The target was a CoA-binding domain-containing protein.

Target sequence: MQNPTQDTMRELLENAKSIAVVGLSDKEDRTSFQIAKAMQQEGYKIIPVNPTVDEVLGEKSYNTLAEVEESIDIINVFRRPEHLVEVAEDALNTNCKVFWAQQGIVNEEADELLKENEFTVIMDSCIKVVHAVTVGK

Starting nanobody, numbered sequentially along the chain: EVQLVESGGGLVQPGGSLRLSCAASGFKFRLKWMSWVRQAPGKGLEWIGRILYRDRTDYNPSLQSLVTISRDNSKNTLYLQMNSLRAEDTATYYCARNTNGRIGAFDYWGQGTTVTVSS

Predicted starting complex, target first:
């Protein structure tokens, strides 16, 4: 699997307004919290998706992606690789076409499933870092 | 080239059962969501249900007790089992390949197979 170009990722971030964050922890020392907070500070609407928490970063947390009624521009995933196919199937049942798994997270089966269904797929990449080196300069 | 070909339609008596098939080619069948849709004479399209990755199914609630969707990925074939058929089930039945999204959008359709339920 191959990630899109840096220019493509920049365009995705420039055009996005909302990011659904799957596996977003409410614990401040967790990577998912720190990355989501950074993106919120850059002006993105954060939509937490985590059945184990009620609220994160001042936003209601949904149990599943399917429950999210509002528009999602990017699905950002902080789940272990063995869970990624499950998340990918949920993503297919949304209007979003951008799936972005955090640095260290790769699943070839999820990549194949998503790409065959017209998703733009990014894996093993930190959305905050990409934003800083493209949109944030 | 994507092709979808339905078969198994015909005349069946009320209360009877029928299984329709849809032969698929030209794409990675196991990775696509597939739907059955029907159109009764003079009526609009009615979505019956779909089969998802790893064969989970999702049905029109009004038809859920009457139909079962399955597939055989080794034969690239989609199935619709219909039971306890009534005259109102008379329709042309289509298989269709879903795109993604919450609203079932379809990019390829078969030509349809006609089911007539009559005494």
């Amino acid at each position: 699997m191959q990630n899109p170009t840096q220019d493509t990722m920049r365009e995705l971030l420039e055009n996005a307004k909302s990011i659904a964050v799957v596996g977003l922890s409410d614990k401040e020392d967790r990577t998912s919290f720190q990355i989501a907070k950074a993106m919120q500070q850059e002006g993105y609407k954060i939509i937490p998706v985590n059945p184990t928490v009620d609220e994160v970063l001042g936003e209601k947390s949904y149990n599943t992606l399917a429950e999210v009624e509002e528009s999602i521009d990017i699905i950002n995933v902080f789940r272990r690789p063995e869970h990624l196919v499950e998340v990918a199937e949920d993503a297919l049942n949304t209007n979003c076409k951008v799936f972005w798994a955090q640095q260290g997270i790769v699943n070839e089966e999820a990549d194949e499933l998503l790409k065959e269904n017209e998703f733009t797929v990014i894996m093993d990449s930190c959305i905050k870092v990409v934003h800083a080196v493209t949109v944030g300069k | 080239e994507v092709q979808l070909v339905e078969s198994g339609g015909g005349l069946v008596q009320p209360g009877g059962s029928l299984r329709l098939s849809c032969a698929a080619s030209g794409f990675k069948f196991r990775l696509k969501w597939m739907s059955w849709v029907r159109q009764a004479p003079g009526k609009g399209l009615e979505w019956i249900g779909r089969i998802l990755y790893r064969d989970r199914t999702d049905y029109n609630p009004s038809l859920q007790s009457l139909v079962t969707i399955s597939r055989d990925n080794s034969k690239n074939t989609l199935y619709l089992q219909m039971n306890s058929l009534r005259a109102e089930d008379t329709a042309t039945y289509y298989c269709a390949r879903n795109t993604n999204g919450r609203i079932g959008a379809f990019d390829y359709w078969g030509q349809g197979t006609t089911v007539t339920v009559s005494s």

All structures and binding effects described here were predicted by a model, and experiments might show something different.

## Design 1: W33F

With W33F in the binder's CDR1, the modelled interface improved over the starting design. Trp33 had rested against target Leu92 and Asn93, whereas Phe33 kept only the contact with Leu92. A smaller aromatic ring was apparently enough for this hydrophobic spot, although the contacts did not explain why it did better. This design became the template, the best design so far and the basis for further mutations.

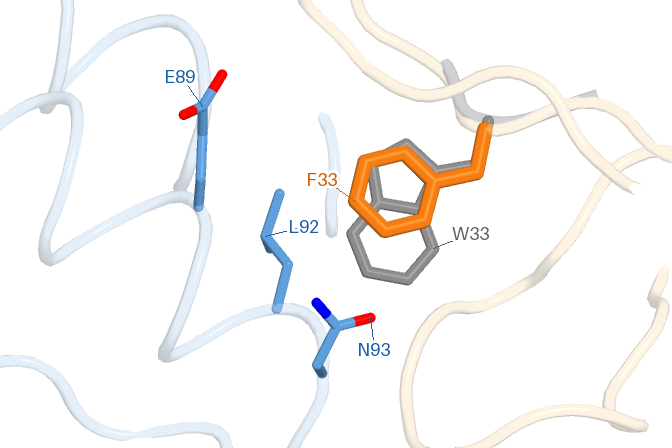
W33F beside target Glu89, Leu92 and Asn93, with the old side chain in gray, the new one in orange and target residues in blue. Each close-up shows one of several predicted models, with close polar atoms joined by dashes; the discussion ignores those that don't recur across predictions.

## Design 2: K28V and R54L

Together, K28V in CDR1 and R54L in CDR2 were predicted to strengthen binding greatly. Lys28 had formed a salt bridge with target Glu112 and lain against Glu116, which Val28 only grazed. Arg54 had touched target Val85, while Leu54 settled against target Glu86 and Glu89 and made a backbone hydrogen bond to the latter. Nearby, binder Arg56 gained a salt bridge with target Asp90, and binder Tyr53 stopped packing against Glu89.

Leucine may suit this acidic helix because glutamates offer methylene groups to pack against as well as a charge. Neither mutation was tested alone, so the gain belonged to the pair, and both entered the template.

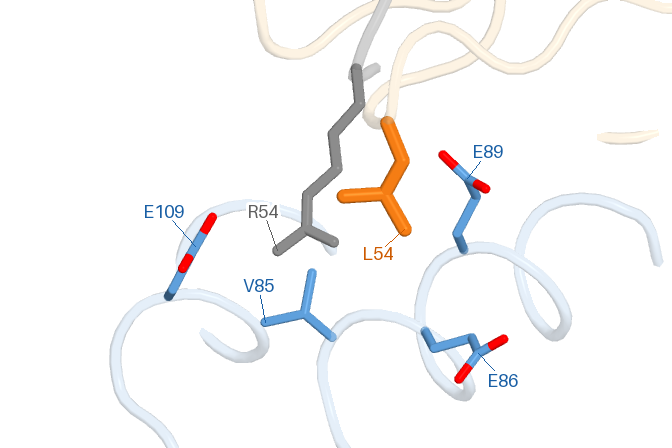
R54L with target Val85, Glu86, Glu89 and Glu109.

## Design 3: G101M and R102L

The CDR3 pair G101M and R102L ranked worse than the template. Gly101 had made a backbone-to-backbone hydrogen bond with target Leu92, which gave way to packing by methionine. Arg102 had hydrogen-bonded to the backbone of target Val68, whereas Leu102 merely brushed target Asn95. The added hydrophobic surface probably did not repay the lost hydrogen bonds, and neither mutation was kept.

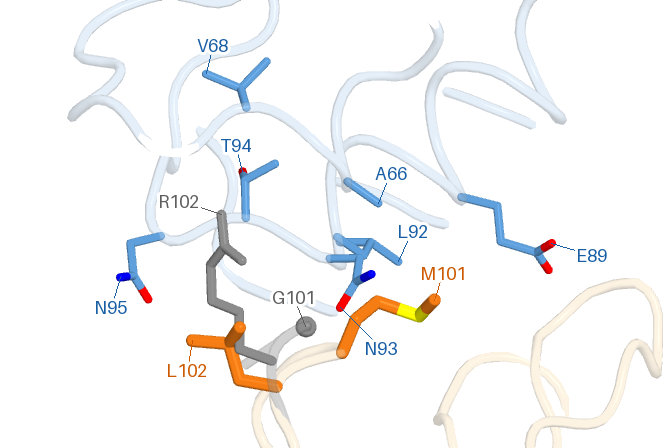
G101M and R102L among target residues including Val68, Leu92 and Asn95.

## Design 4: V28I and R56N

Predicted binding was sharply reduced by V28I in CDR1 combined with R56N in CDR2. In the template, Val28 had scarcely reached target Glu116, but Arg56 had formed salt bridges with target Glu89 and Asp90. The variant could not be placed reliably on the target, so its contacts were unknown. Losing a positive charge beside two carboxylates was a plausible cause, though an effect of Ile28 could not be excluded.

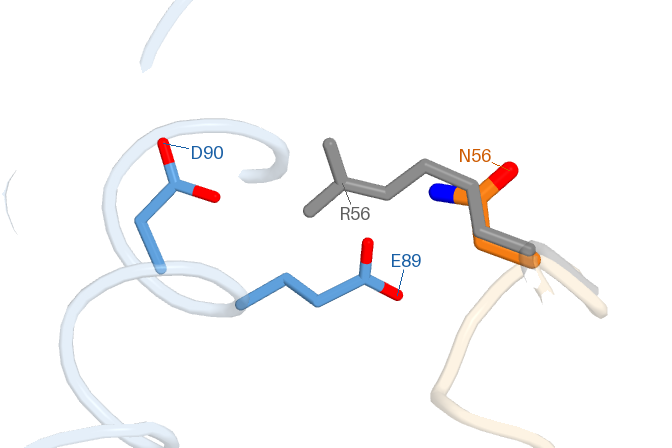
R56N near target Glu89 and Asp90, with the variant laid onto the template's pose.

## Design 5: Y53F

Y53F, in CDR2, made predicted binding much weaker. Tyr53 had packed against target Val85, Glu109 and Leu113, with a hydrogen bond to Glu109 and a backbone hydrogen bond to Glu89. No dependable binding geometry emerged for the variant. Since phenylalanine lacks only the hydroxyl of tyrosine, the result suggested that this group mattered, probably through its bond to Glu109.

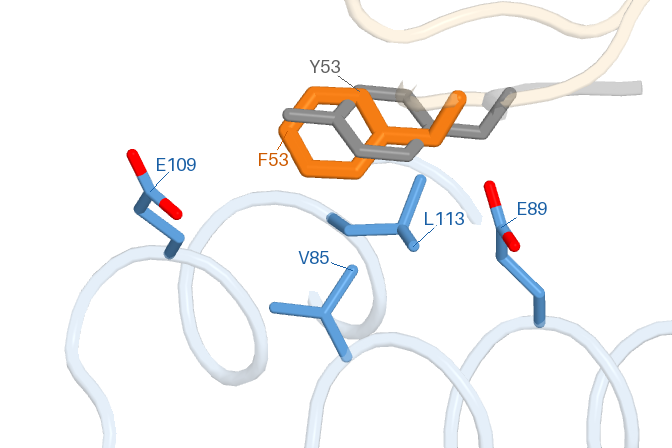
Y53F with target Val85, Glu89, Glu109 and Leu113.

## Design 6: G101N

The modelled interface deteriorated with G101N in CDR3. Asn101 made only glancing contact with target Leu92 and Asn95, and the backbone hydrogen bond from glycine to Leu92 disappeared. A new hydrogen bond between binder Lys32 and target Asn117 did not make up the difference. Having no side chain, glycine may have let the loop approach closely enough for the two backbones to pair.

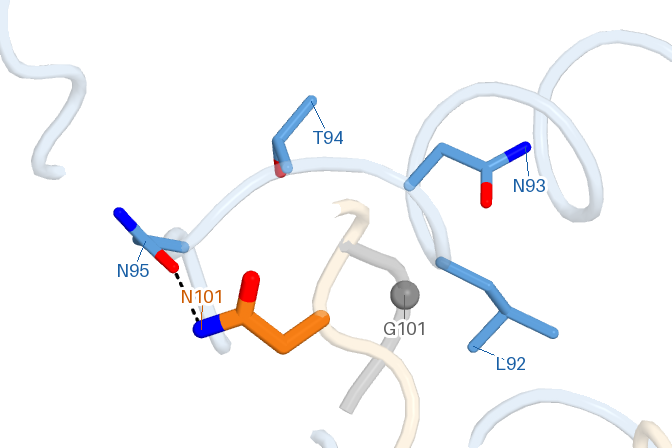
G101N next to target Leu92, Asn93, Thr94 and Asn95.

## Design 7: L54R and R56K

Combining L54R and R56K in CDR2 was predicted to weaken binding. Arg54 touched target Val85 and formed a salt bridge with Glu89, replacing leucine's packing on Glu86 and Glu89 and its backbone hydrogen bond. Lys56 kept the salt bridge to target Glu89 but not the one to Asp90. Binder Phe33 and Leu52 also lost contact with Glu89, while binder Tyr53 exchanged its backbone hydrogen bond to that residue for packing.

Extra positive charge was therefore no guarantee of a gain on an acidic surface. The close fit around Glu89 seemed to count for more, and the template stayed as it was.

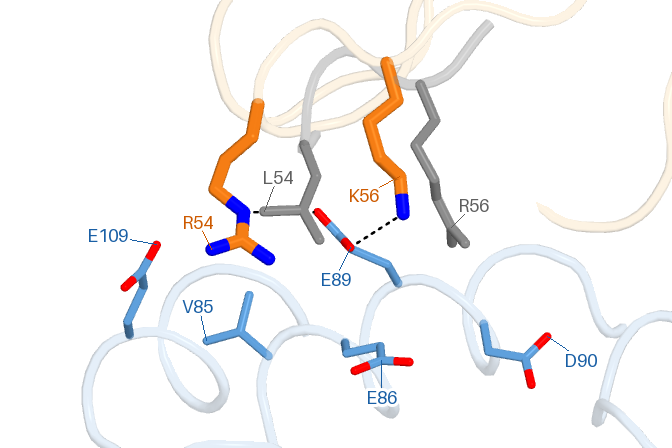
L54R and R56K with target Val85, Glu86, Glu89, Asp90 and Glu109.

## Design 8: Y53R

The design carrying Y53R ranked far worse. Tyrosine had covered target Val85 and Leu113 while hydrogen-bonding to Glu109, and the arginine variant gave no trustworthy pose to compare with it. Arginine could in principle pair with a glutamate, but its flexible, charged side chain was probably a poor substitute for a ring on those hydrophobic residues.

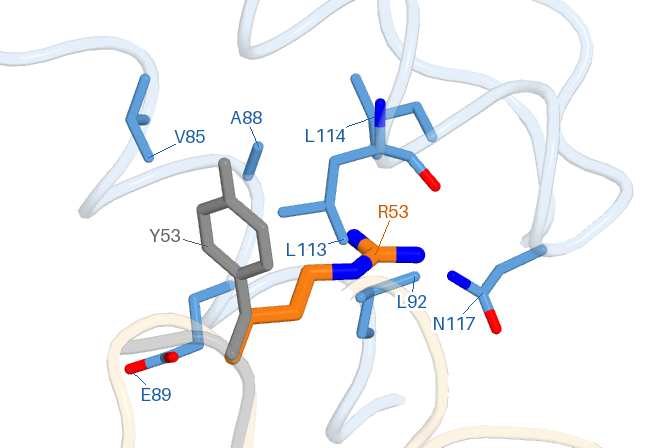
Y53R superimposed on the template's pose, with target residues including Val85, Glu89, Leu92 and Leu113.

## Design 9: D55G

Predicted binding was improved by D55G in CDR2. Neither Asp55 nor Gly55 made steady contact with the target, and the one gain lay in another loop, where binder Arg102 now packed against target Asn95. The contacts thus offered no direct explanation. Removing a negative charge may have eased repulsion from the acidic target, or glycine may have relaxed the turn in CDR2. The mutation was carried into the template.

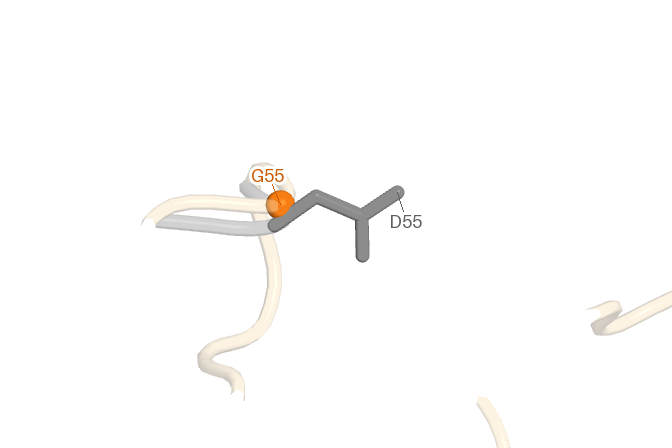
D55G, with no target residue close enough to be drawn.

## Design 10: Y53G

With Y53G, predicted binding was far weaker than for the new template. The mutation removed both the ring that had lain on target Val85 and Leu113 and the hydroxyl available to Glu109, and the binder's position became uncertain. Glycine could in principle still make the backbone hydrogen bond to target Glu89, so the loss pointed to the tyrosine side chain.

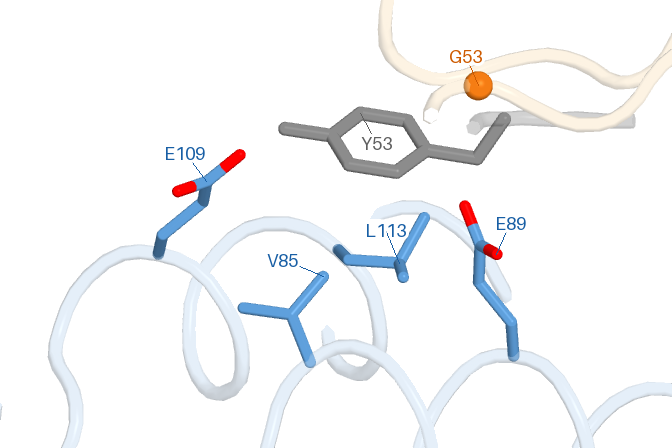
Y53G with target Val85, Glu89, Glu109 and Leu113.

## Design 11: L52F

L52F in CDR2 caused the modelled interface to deteriorate markedly. Leu52 had leaned on target Glu89, and Phe52 kept that contact while also reaching target Asn93. These contacts did not account for so large a loss. The bulkier, more rigid ring may have fitted poorly against the helix despite touching more of it.

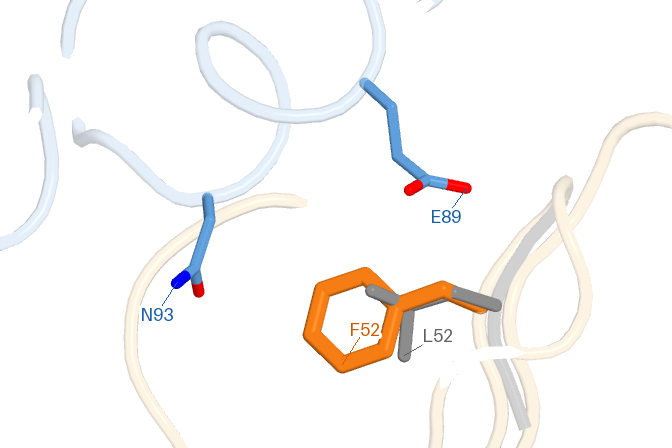
L52F beside target Glu89 and Asn93.

## Design 12: Y53K and R102Q

Y53K in CDR2, paired with R102Q in CDR3, ranked far worse than the template. Tyr53 had held its usual place on target Val85, Glu109 and Leu113, and Arg102 had both packed against and hydrogen-bonded to target Asn95. The new complex was too uncertain for contacts to be assigned. Earlier replacements of Tyr53 suggested that its loss could suffice, leaving the effect of Gln102 unresolved.

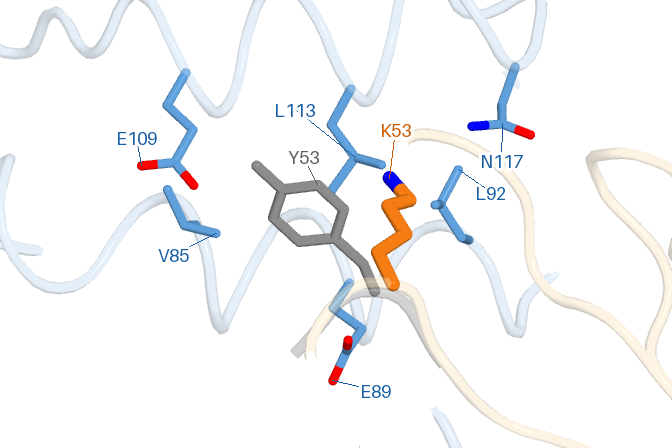
Y53K placed on the template's pose, with target residues including Val85, Glu89, Glu109 and Leu113.

## Design 13: L54D

L54D was predicted to weaken binding severely. Leu54 had nestled against target Val85, Glu86 and Glu89, with a backbone hydrogen bond to Glu89, but the aspartate variant found no convincing placement. A carboxylate here would be expected to repel the two glutamates and offer little nonpolar surface to the valine.

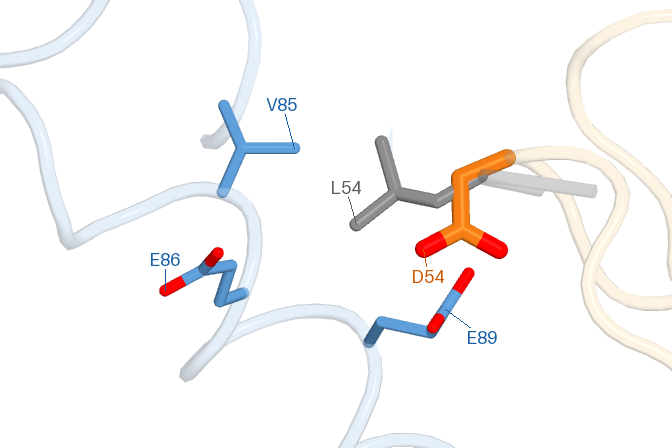
L54D overlaid on the template's pose, near target Val85, Glu86 and Glu89.

## Design 14: R50L

After R50L in CDR2, predicted binding was greatly reduced. Arg50 had hydrogen-bonded to target Asn93, whereas the shorter, nonpolar leucine made no lasting contact. Packing was also lost between binder Val28 and target Glu116, and between binder Arg102 and target Asn95. These changes in both other loops suggested that Arg50 helped to seat the whole binder.

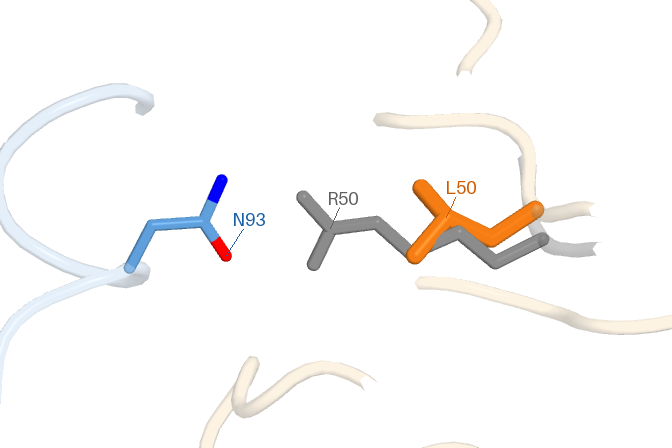
R50L beside target Asn93.

## Design 15: G101L

G101L in CDR3 ranked worse than the template. Leu101 lay against target Leu92 and Asn93 but lacked glycine's backbone hydrogen bond to Leu92. Binder Arg102 gained hydrogen bonds to the backbones of target Ala66 and Val68, while binder Phe33 lost its contact with target Glu89 and binder Arg50 its bond to Asn93. As with methionine and asparagine, adding a side chain appeared to disrupt the backbone pairing, and the mutation was not kept.

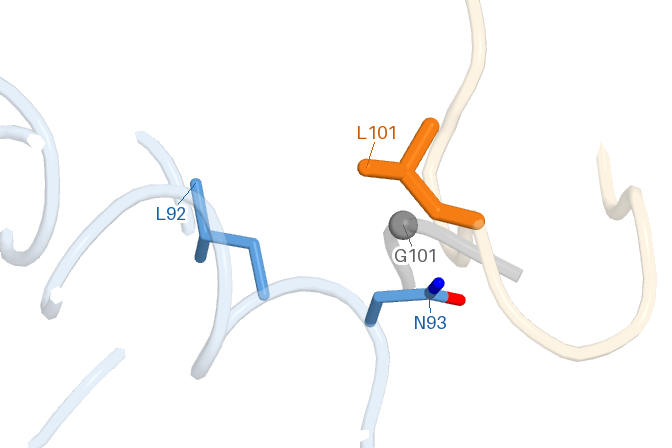
G101L with target Leu92 and Asn93.

## What the predictions favored

The best design overall was design 9, which carried K28V, W33F, R54L and D55G. It ranked far better than the starting nanobody, and its interface was predicted with moderate confidence.

Final sequence: EVQLVESGGGLVQPGGSLRLSCAASGFVFRLKFMSWVRQAPGKGLEWIGRILYLGRTDYNPSLQSLVTISRDNSKNTLYLQMNSLRAEDTATYYCARNTNGRIGAFDYWGQGTTVTVSS

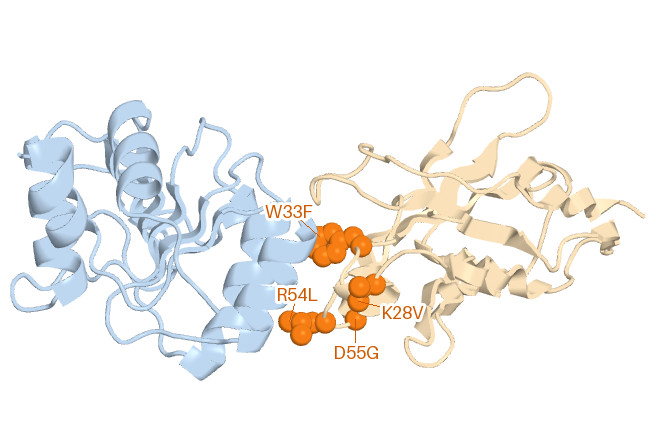
The final complex, with the target in pale blue, the binder in pale orange and side chains that differ from the start as orange spheres.

On this acidic, largely helical site, the predictions favored close packing and well-placed hydrogen bonds, centered on CDR2. They called for tyrosine at binder position 53, spanning target Val85, Glu109 and Leu113, leucines at 52 and 54 around target Glu89, and arginine at 50 to reach target Asn93. Glycine was preferred at 101, where it paired with the backbone of target Leu92, and over aspartate at 55. Arginine also seemed worth keeping at 56, though it was only changed alongside other residues and its salt bridges were absent from the final model.

In CDR1, phenylalanine was favored over tryptophan at 33, while Val28 was supported only as part of a pair. Binder Arg30, Leu31 and Lys32 engaged the target helix from Glu112 to Asn117 but were never varied. The changes to avoid, according to the predictions, were replacing binder Tyr53 even with phenylalanine, putting an acid at 54 or a bulky ring at 52, trading Arg50 for a nonpolar residue, and adding a side chain at 101.